Fitting a minibinder to a HEPN domain-containing protein

The site on this HEPN domain-containing protein is chemically mixed. Its helices and a neighbouring loop display aliphatic and aromatic side chains among charged and polar ones, and any group that a binder covers must give up some of its contact with water. The problem for a minibinder of 69 residues is to repay that cost with a surface of matching shape and chemistry.

Target sequence: MAEMSDHQDSDHFSYERTWDEIESMLDKAERKLNFHQLKMHQYRSKSKAWMFHARNFKALQGVVKTLRWTLGDKNIKHPLE

Starting binder sequence: SPEKLTPAEKARLRAEVEELKQEYVAQGYDPEVAELDAIAEVAIQLMFNGNRGKGVDLLLDRRKSVLWS

This is the structural model for those sequences.
Amino acid sequence: MAEMSDHQDSDHFSYERTWDEIESMLDKAERKLNFHQLKMHQYRSKSKAWMFHARNFKALQGVVKTLRWTLGDKNIKHPLE
Amino acid sequence: SPEKLTPAEKARLRAEVEELKQEYVAQGYDPEVAELDAIAEVAIQLMFNGNRGKGVDLLLDRRKSVLWS
Repeated sequence: MAEMSDHQDSDHFSYERTWDEIESMLDKAERKLNFHQLKMHQYRSKSKAWMFHARNFKALQGVVKTLRWTLGDKNIKHPLE
Repeated sequence: SPEKLTPAEKARLRAEVEELKQEYVAQGYDPEVAELDAIAEVAIQLMFNGNRGKGVDLLLDRRKSVLWS
């Protein structure tokens, strides 16, 4: 598919404020990720508390990958995998 | 613009996100995490279906509940 492009991507610039807001979402998601990872390791494996934190940690890994992919992280090819 | 959600699309997608969030909460997820996960999942589906601008617009539409809850 042929694409309209120029050396200065005006679409990227016009979304600058938008990307700051997505970065704020990513920051919040990363803080929650770190919290659940830390709490998870304070409990015995398979305990109810461990399971709660482990499931939230896993979900937040996906959220972080999605937001980082949206922000243009080239190291993430398939954010849902 | 064609890159933004119409009011009807916003209403439908907000309902989809809420429904998915409640499914995650019922499975035992923290409600704030469930909301983030539901928003991300719906937005990324839009982006992979060629609606990148609408996916970004959904993230922005829901940013208030994400950042302040």

Every structure here is modelled, and each effect reflects a computed assessment of the predicted interface rather than a measurement.

In the starting design, a binder loop carrying Tyr29 and Asp30 lies beside target Asn56. The binder's second helix runs past target Leu60, Val63, Thr66 and Trp69, while its third helix faces the target helix that bears Thr18, Glu21 and Met25. Each mutant makes one change to the best design so far and is compared with it.

The first mutant changes binder glutamate 3 to phenylalanine, at a loop position with no lasting contact with the target. Predicted binding is weaker. The mutant cannot be placed on the target with confidence, so its contacts offer no explanation. Exchanging a charge for an aromatic ring may be unfavorable where there is no obvious surface to bury it against.

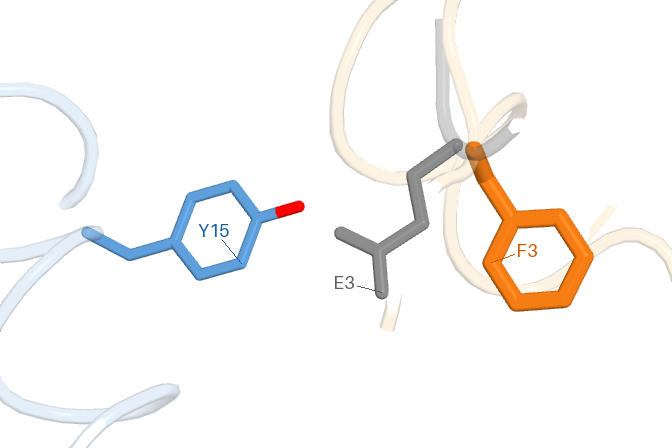
Binder glutamate 3 to phenylalanine, overlaid on the earlier pose, with the old side chain in gray, the new one in orange and target Tyr15 in blue. Here and below, any dashes link polar atoms that lie close in one sampled model; the description keeps to bonds found in a majority of the models.

In the binder's second helix, Val33 rests against target Asn56 and Leu60. Changing valine 33 to serine weakens predicted binding. No reliable arrangement of the complex emerges, but a reasonable inference is that the small, polar serine cannot replace the fit of valine's branched hydrocarbon against Leu60.

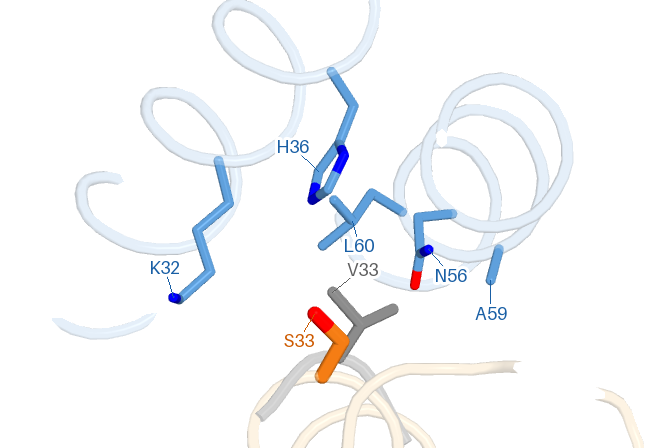
Binder valine 33 to serine, overlaid on the earlier pose, with target Lys32, His36, Asn56, Ala59 and Leu60.

The mutation of tyrosine 29 to leucine alters a binder loop residue that lies against target Arg55, Asn56 and Ala59. Predicted binding is stronger, and this becomes the best design so far. Leucine keeps the same partners, although binder Ala40 loses contact with target Val63. The gain probably comes from shape, with a medium aliphatic group settling against this patch more comfortably than a long, rigid ring.

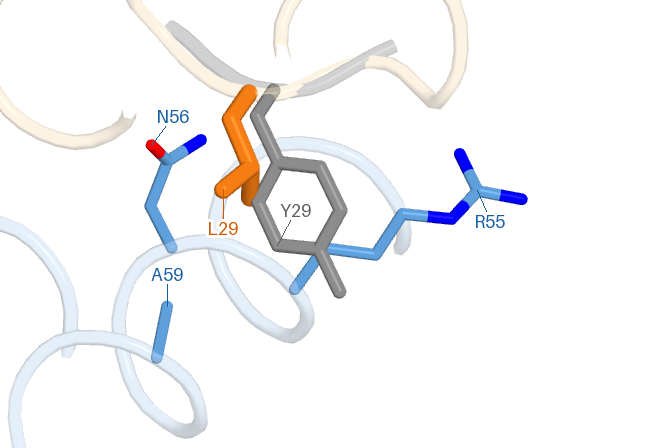
Binder tyrosine 29 to leucine, beside target Arg55, Asn56 and Ala59.

With Leu29 in place, the next mutant changes aspartate 37 to alanine in the second helix, where the aspartate touches target Val63. The result is stronger predicted binding, and Ala37 is carried forward. Alanine only grazes target Ala59 and Val63, while binder Ala40 regains its contact with Val63. The likely benefit is the removal of a carboxylate from a nonpolar surface, where it sheds water without finding a compensating partner.

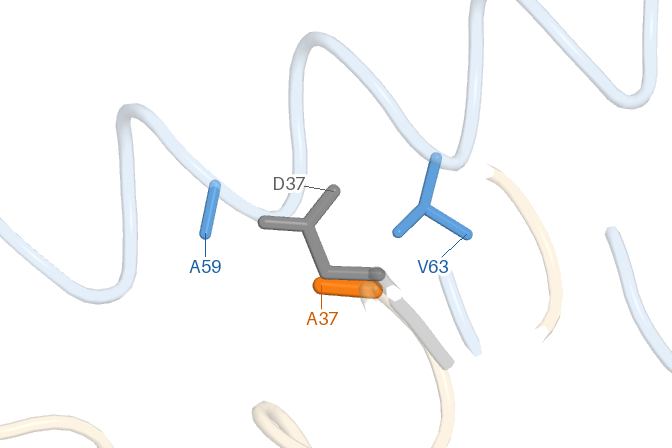
Binder aspartate 37 to alanine, with target Ala59 and Val63.

Val56, in the binder's third helix, contacts target Phe13. The mutant taking valine 56 to arginine has weaker predicted binding. Arginine makes only glancing contact with target Thr18 and Ile22, and binder Arg52 loses its hydrogen bond to the backbone of target Thr70. The long, charged side chain appears to sacrifice a nonpolar contact and unsettle a neighbour as well.

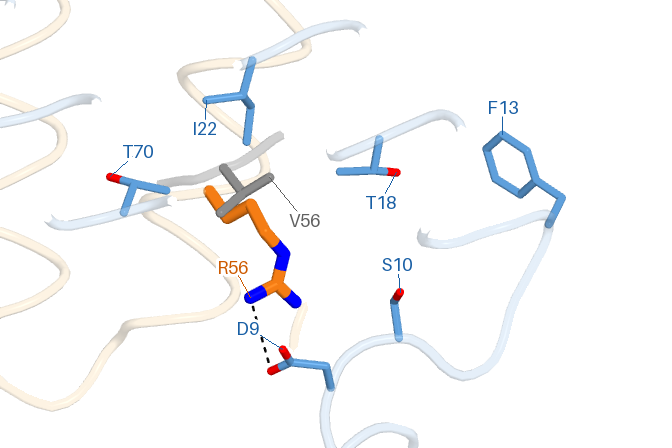
Binder valine 56 to arginine, with target residues including Phe13, Thr18, Ile22 and Thr70.

Back in the binder loop, leucine 29 to alanine shortens the side chain that covers target Arg55, Asn56 and Ala59. Predicted binding becomes far weaker. The binder's position on the target is now uncertain, and a lone methyl group is presumably too short to supply the packing that leucine provides.

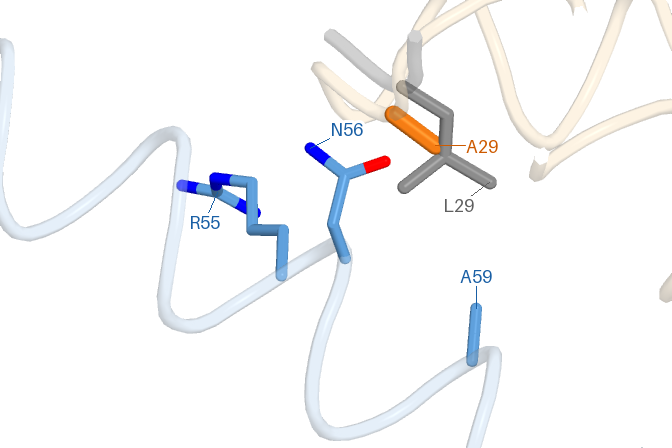
Binder leucine 29 to alanine, beside target Arg55, Asn56 and Ala59.

Binder Arg52, in the third helix, leans on target Phe13 and donates a hydrogen bond to the backbone of Thr70. On changing arginine 52 to leucine, predicted binding weakens. Leucine finds no consistent partner, and binder Phe48 loses target Leu80, although binder Glu32 and Leu67 gain packing against target Lys32 and Ser24, respectively. This position seems to need arginine's reach and hydrogen bonding, so Arg52 stays.

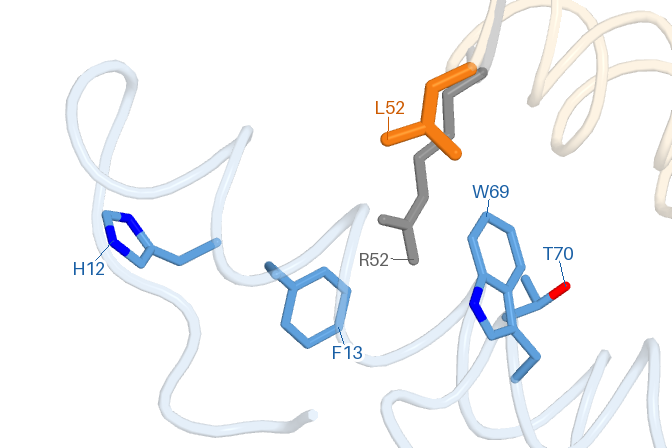
Binder arginine 52 to leucine, with target His12, Phe13, Trp69 and Thr70.

The mutation of glutamate 3 to aspartate shortens a binder loop residue that, in the best design so far, just brushes target Asp11. Predicted binding is essentially unchanged, and Glu3 is kept. Aspartate has no persistent target contact, while binder Phe48 picks up target His78. One acid probably serves as well as the other at the fringe of the interface.

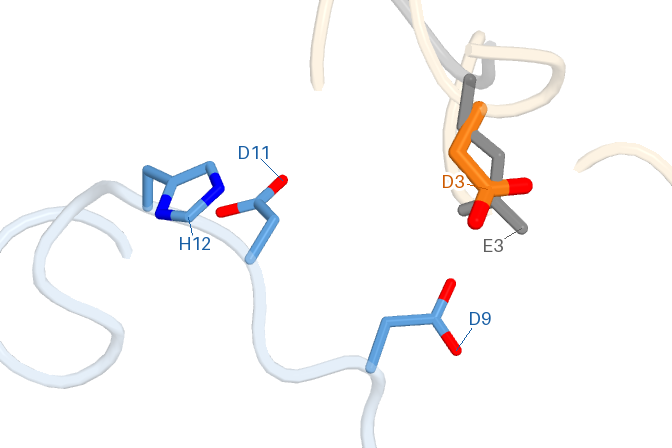
Binder glutamate 3 to aspartate, with target Asp9, Asp11 and His12.

Ile44, in the binder's second helix, sits among target Thr66, Trp69, Pro79 and Leu80. Changing isoleucine 44 to valine leaves predicted binding about the same, and isoleucine remains. Valine keeps all these partners except Trp69, and binder Phe48 trades target Leu80 for His78. The missing carbon may matter little because binder Met47 and Phe48 also cover Trp69.

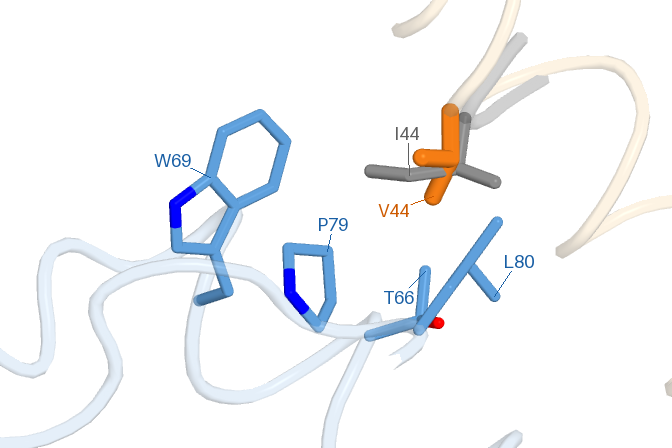
Binder isoleucine 44 to valine, among target Thr66, Trp69, Pro79 and Leu80.

Another mutant changes leucine 29 to phenylalanine, where the binder loop meets target Arg55, Asn56 and Ala59. Here predicted binding is far weaker. The ring touches the same residues, so the contacts alone do not explain the loss. Since tyrosine and alanine also rank below leucine, the patch seems to select for intermediate size and an aliphatic shape.

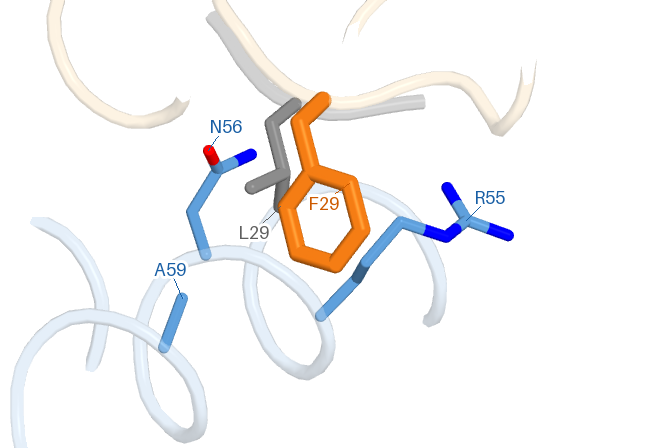
Binder leucine 29 to phenylalanine, beside target Arg55, Asn56 and Ala59.

In the third helix, leucine 60 to phenylalanine enlarges a binder side chain that contacts target Thr18. Weaker predicted binding follows. Phenylalanine retains Thr18 and also reaches target Ile22, but an added contact need not mean a better fit. The ring may be awkward to accommodate between the helices.

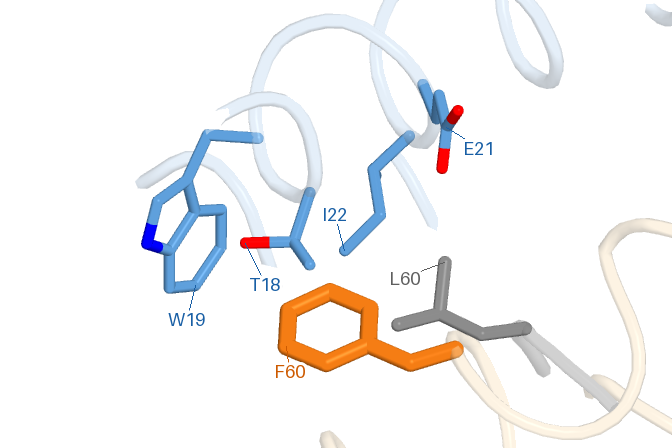
Binder leucine 60 to phenylalanine, with target Thr18, Trp19, Glu21 and Ile22.

One turn along, binder Arg63 lies against target Glu21 and Met25. With the mutation of arginine 63 to methionine, predicted binding is far stronger, making this the best design so far. Methionine keeps Met25 and reaches target Val63 and Leu67. Binder Glu41 gains target Leu80, binder Phe48 shifts from Leu80 to His78, binder Leu59 exchanges target Leu67 for Ile22, and binder Leu36 loses target Val63. A flexible, uncharged side chain probably succeeds by entering a hydrophobic patch between target helices, where arginine's charge would be costly to bury.

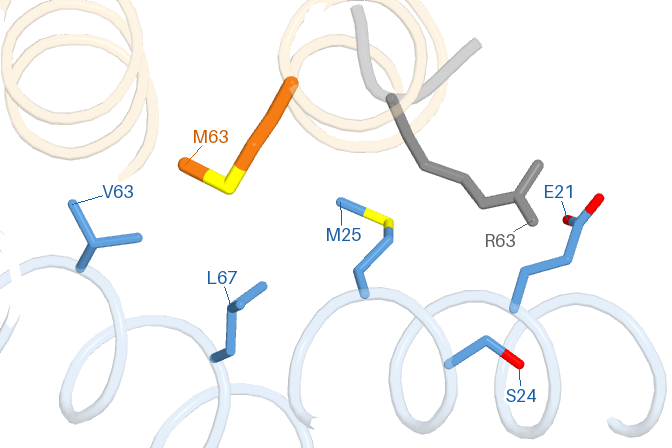
Binder arginine 63 to methionine, with target Glu21, Ser24, Met25, Val63 and Leu67.

Asp30, in the binder loop, touches target Phe52 and forms a hydrogen bond through its backbone to Asn56. Changing aspartate 30 to serine makes no appreciable difference to predicted binding, so aspartate stays. Serine preserves both interactions and adds a hydrogen bond to Asn56, while packing on target Lys32 passes from binder Leu36 to Glu32. The new bond may do little more than replace one with water.

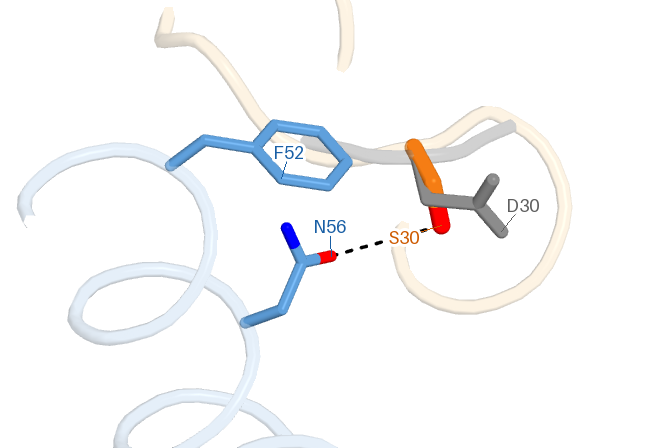
Binder aspartate 30 to serine, with target Phe52 and Asn56.

The mutation of lysine 64 to histidine replaces a residue in the binder's third helix that forms a salt bridge with target Glu21 and rests on Met25. Predicted binding holds about level, and lysine is retained. Histidine keeps Met25 but lacks the salt bridge, and binder Leu67 loses target Ala29. The ion pair apparently contributes little overall, as is common for charges accessible to water.

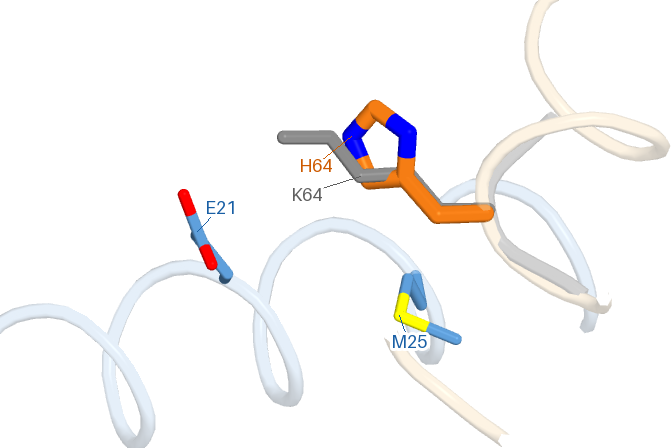
Binder lysine 64 to histidine, with target Glu21 and Met25.

Binder Ala40 points from the second helix toward target Val63 and Thr66, touching both. For alanine 40 to histidine, predicted binding is far weaker. The modelled placement is too uncertain to assign new contacts. Most likely the helices approach so closely here that a methyl group fits but a polar ring does not.

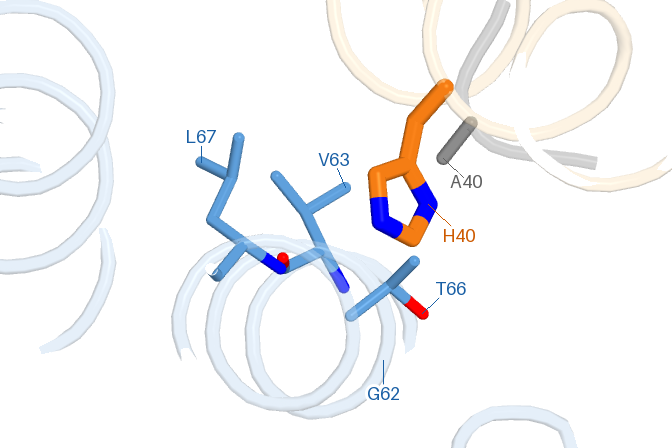
Binder alanine 40 to histidine, with target Gly62, Val63, Thr66 and Leu67.

On the same helix, valine 33 to methionine lengthens the binder side chain that meets target Asn56 and Leu60. This makes predicted binding far weaker. Methionine keeps both partners, but binder Leu29 loses target Arg55 and Asn56, and binder Leu36 loses target Lys32. The longer chain seems to prop its neighbours away from the target. Taken with serine, it suggests a place for a group that is both compact and nonpolar.

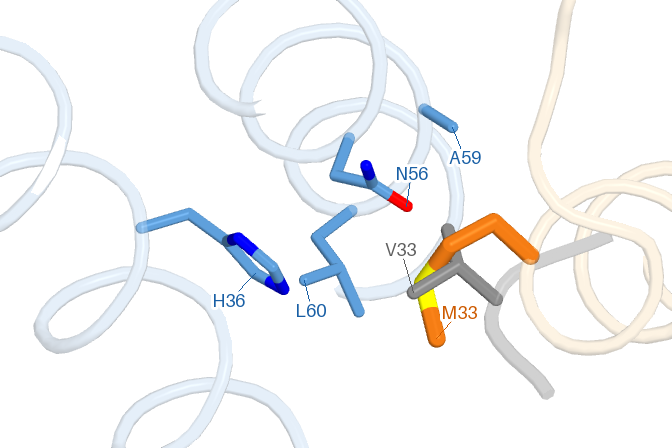
Binder valine 33 to methionine, with target His36, Asn56, Ala59 and Leu60.

The mutation of methionine 63 to phenylalanine alters the binder residue nestled against target Met25, Val63 and Leu67. Predicted binding comes out weaker. The ring retains these partners and binder Leu36 regains target Val63, but binder Leu59 and Leu60 both lose target Ile22, and binder Leu67 loses target Ala29. A rigid ring probably occupies the patch at some expense to the seating of the third helix.

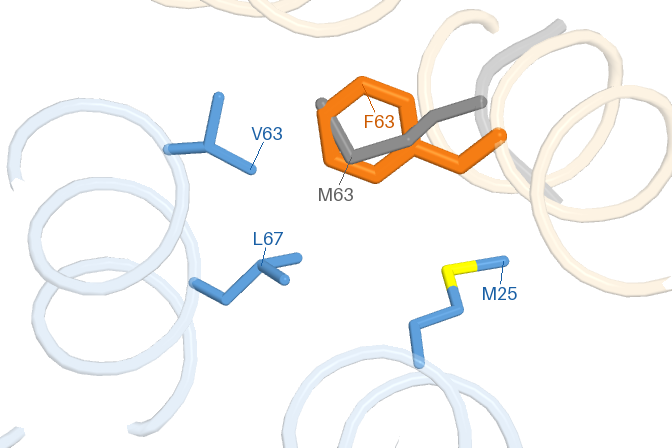
Binder methionine 63 to phenylalanine, with target Met25, Val63 and Leu67.

The best design overall combines tyrosine 29 to leucine, aspartate 37 to alanine and arginine 63 to methionine. Its predicted binding is far stronger than that of the starting design, and its interface is modelled with confidence.

Final binder sequence: SPEKLTPAEKARLRAEVEELKQEYVAQGLDPEVAELAAIAEVAIQLMFNGNRGKGVDLLLDRMKSVLWS

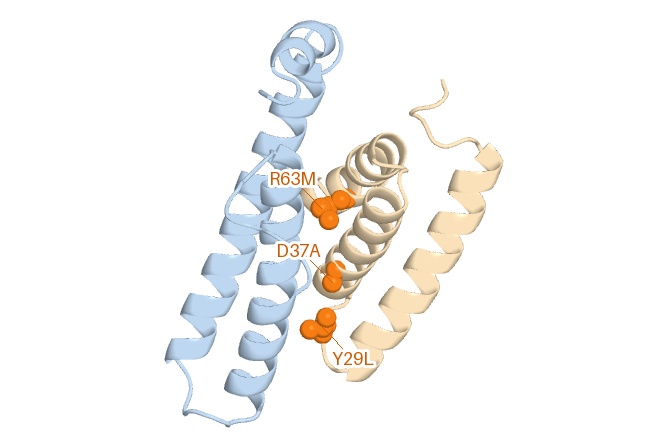
The whole final complex, with the target in pale blue, the binder in pale orange and the side chains that differ from the start as orange spheres.

Against this target, the predictions favor nonpolar side chains sized to their places. On the binder, these are leucine at 29 against target Arg55, Asn56 and Ala59, valine at 33 against target Asn56 and Leu60, alanines at 37 and 40 beside target Val63, and a flexible methionine at 63 reaching target Met25, Val63 and Leu67. Binder Val56 and Leu60 are preferred to the larger replacements tried, and Arg52, with its hydrogen bond to the target backbone, is preferred to leucine. Binder Ile44, Met47 and Phe48 cover the region around target Trp69, though the last two are untested.

The predictions leave some freedom in the binder, accepting aspartate at 3, serine at 30, valine at 44 and histidine at 64. They disfavor aspartate at 37, arginine at 56 or 63, shrinking the side chain at 29 or 33, lengthening it at 33, and the aromatic rings tried at 3, 29, 40, 60 and 63.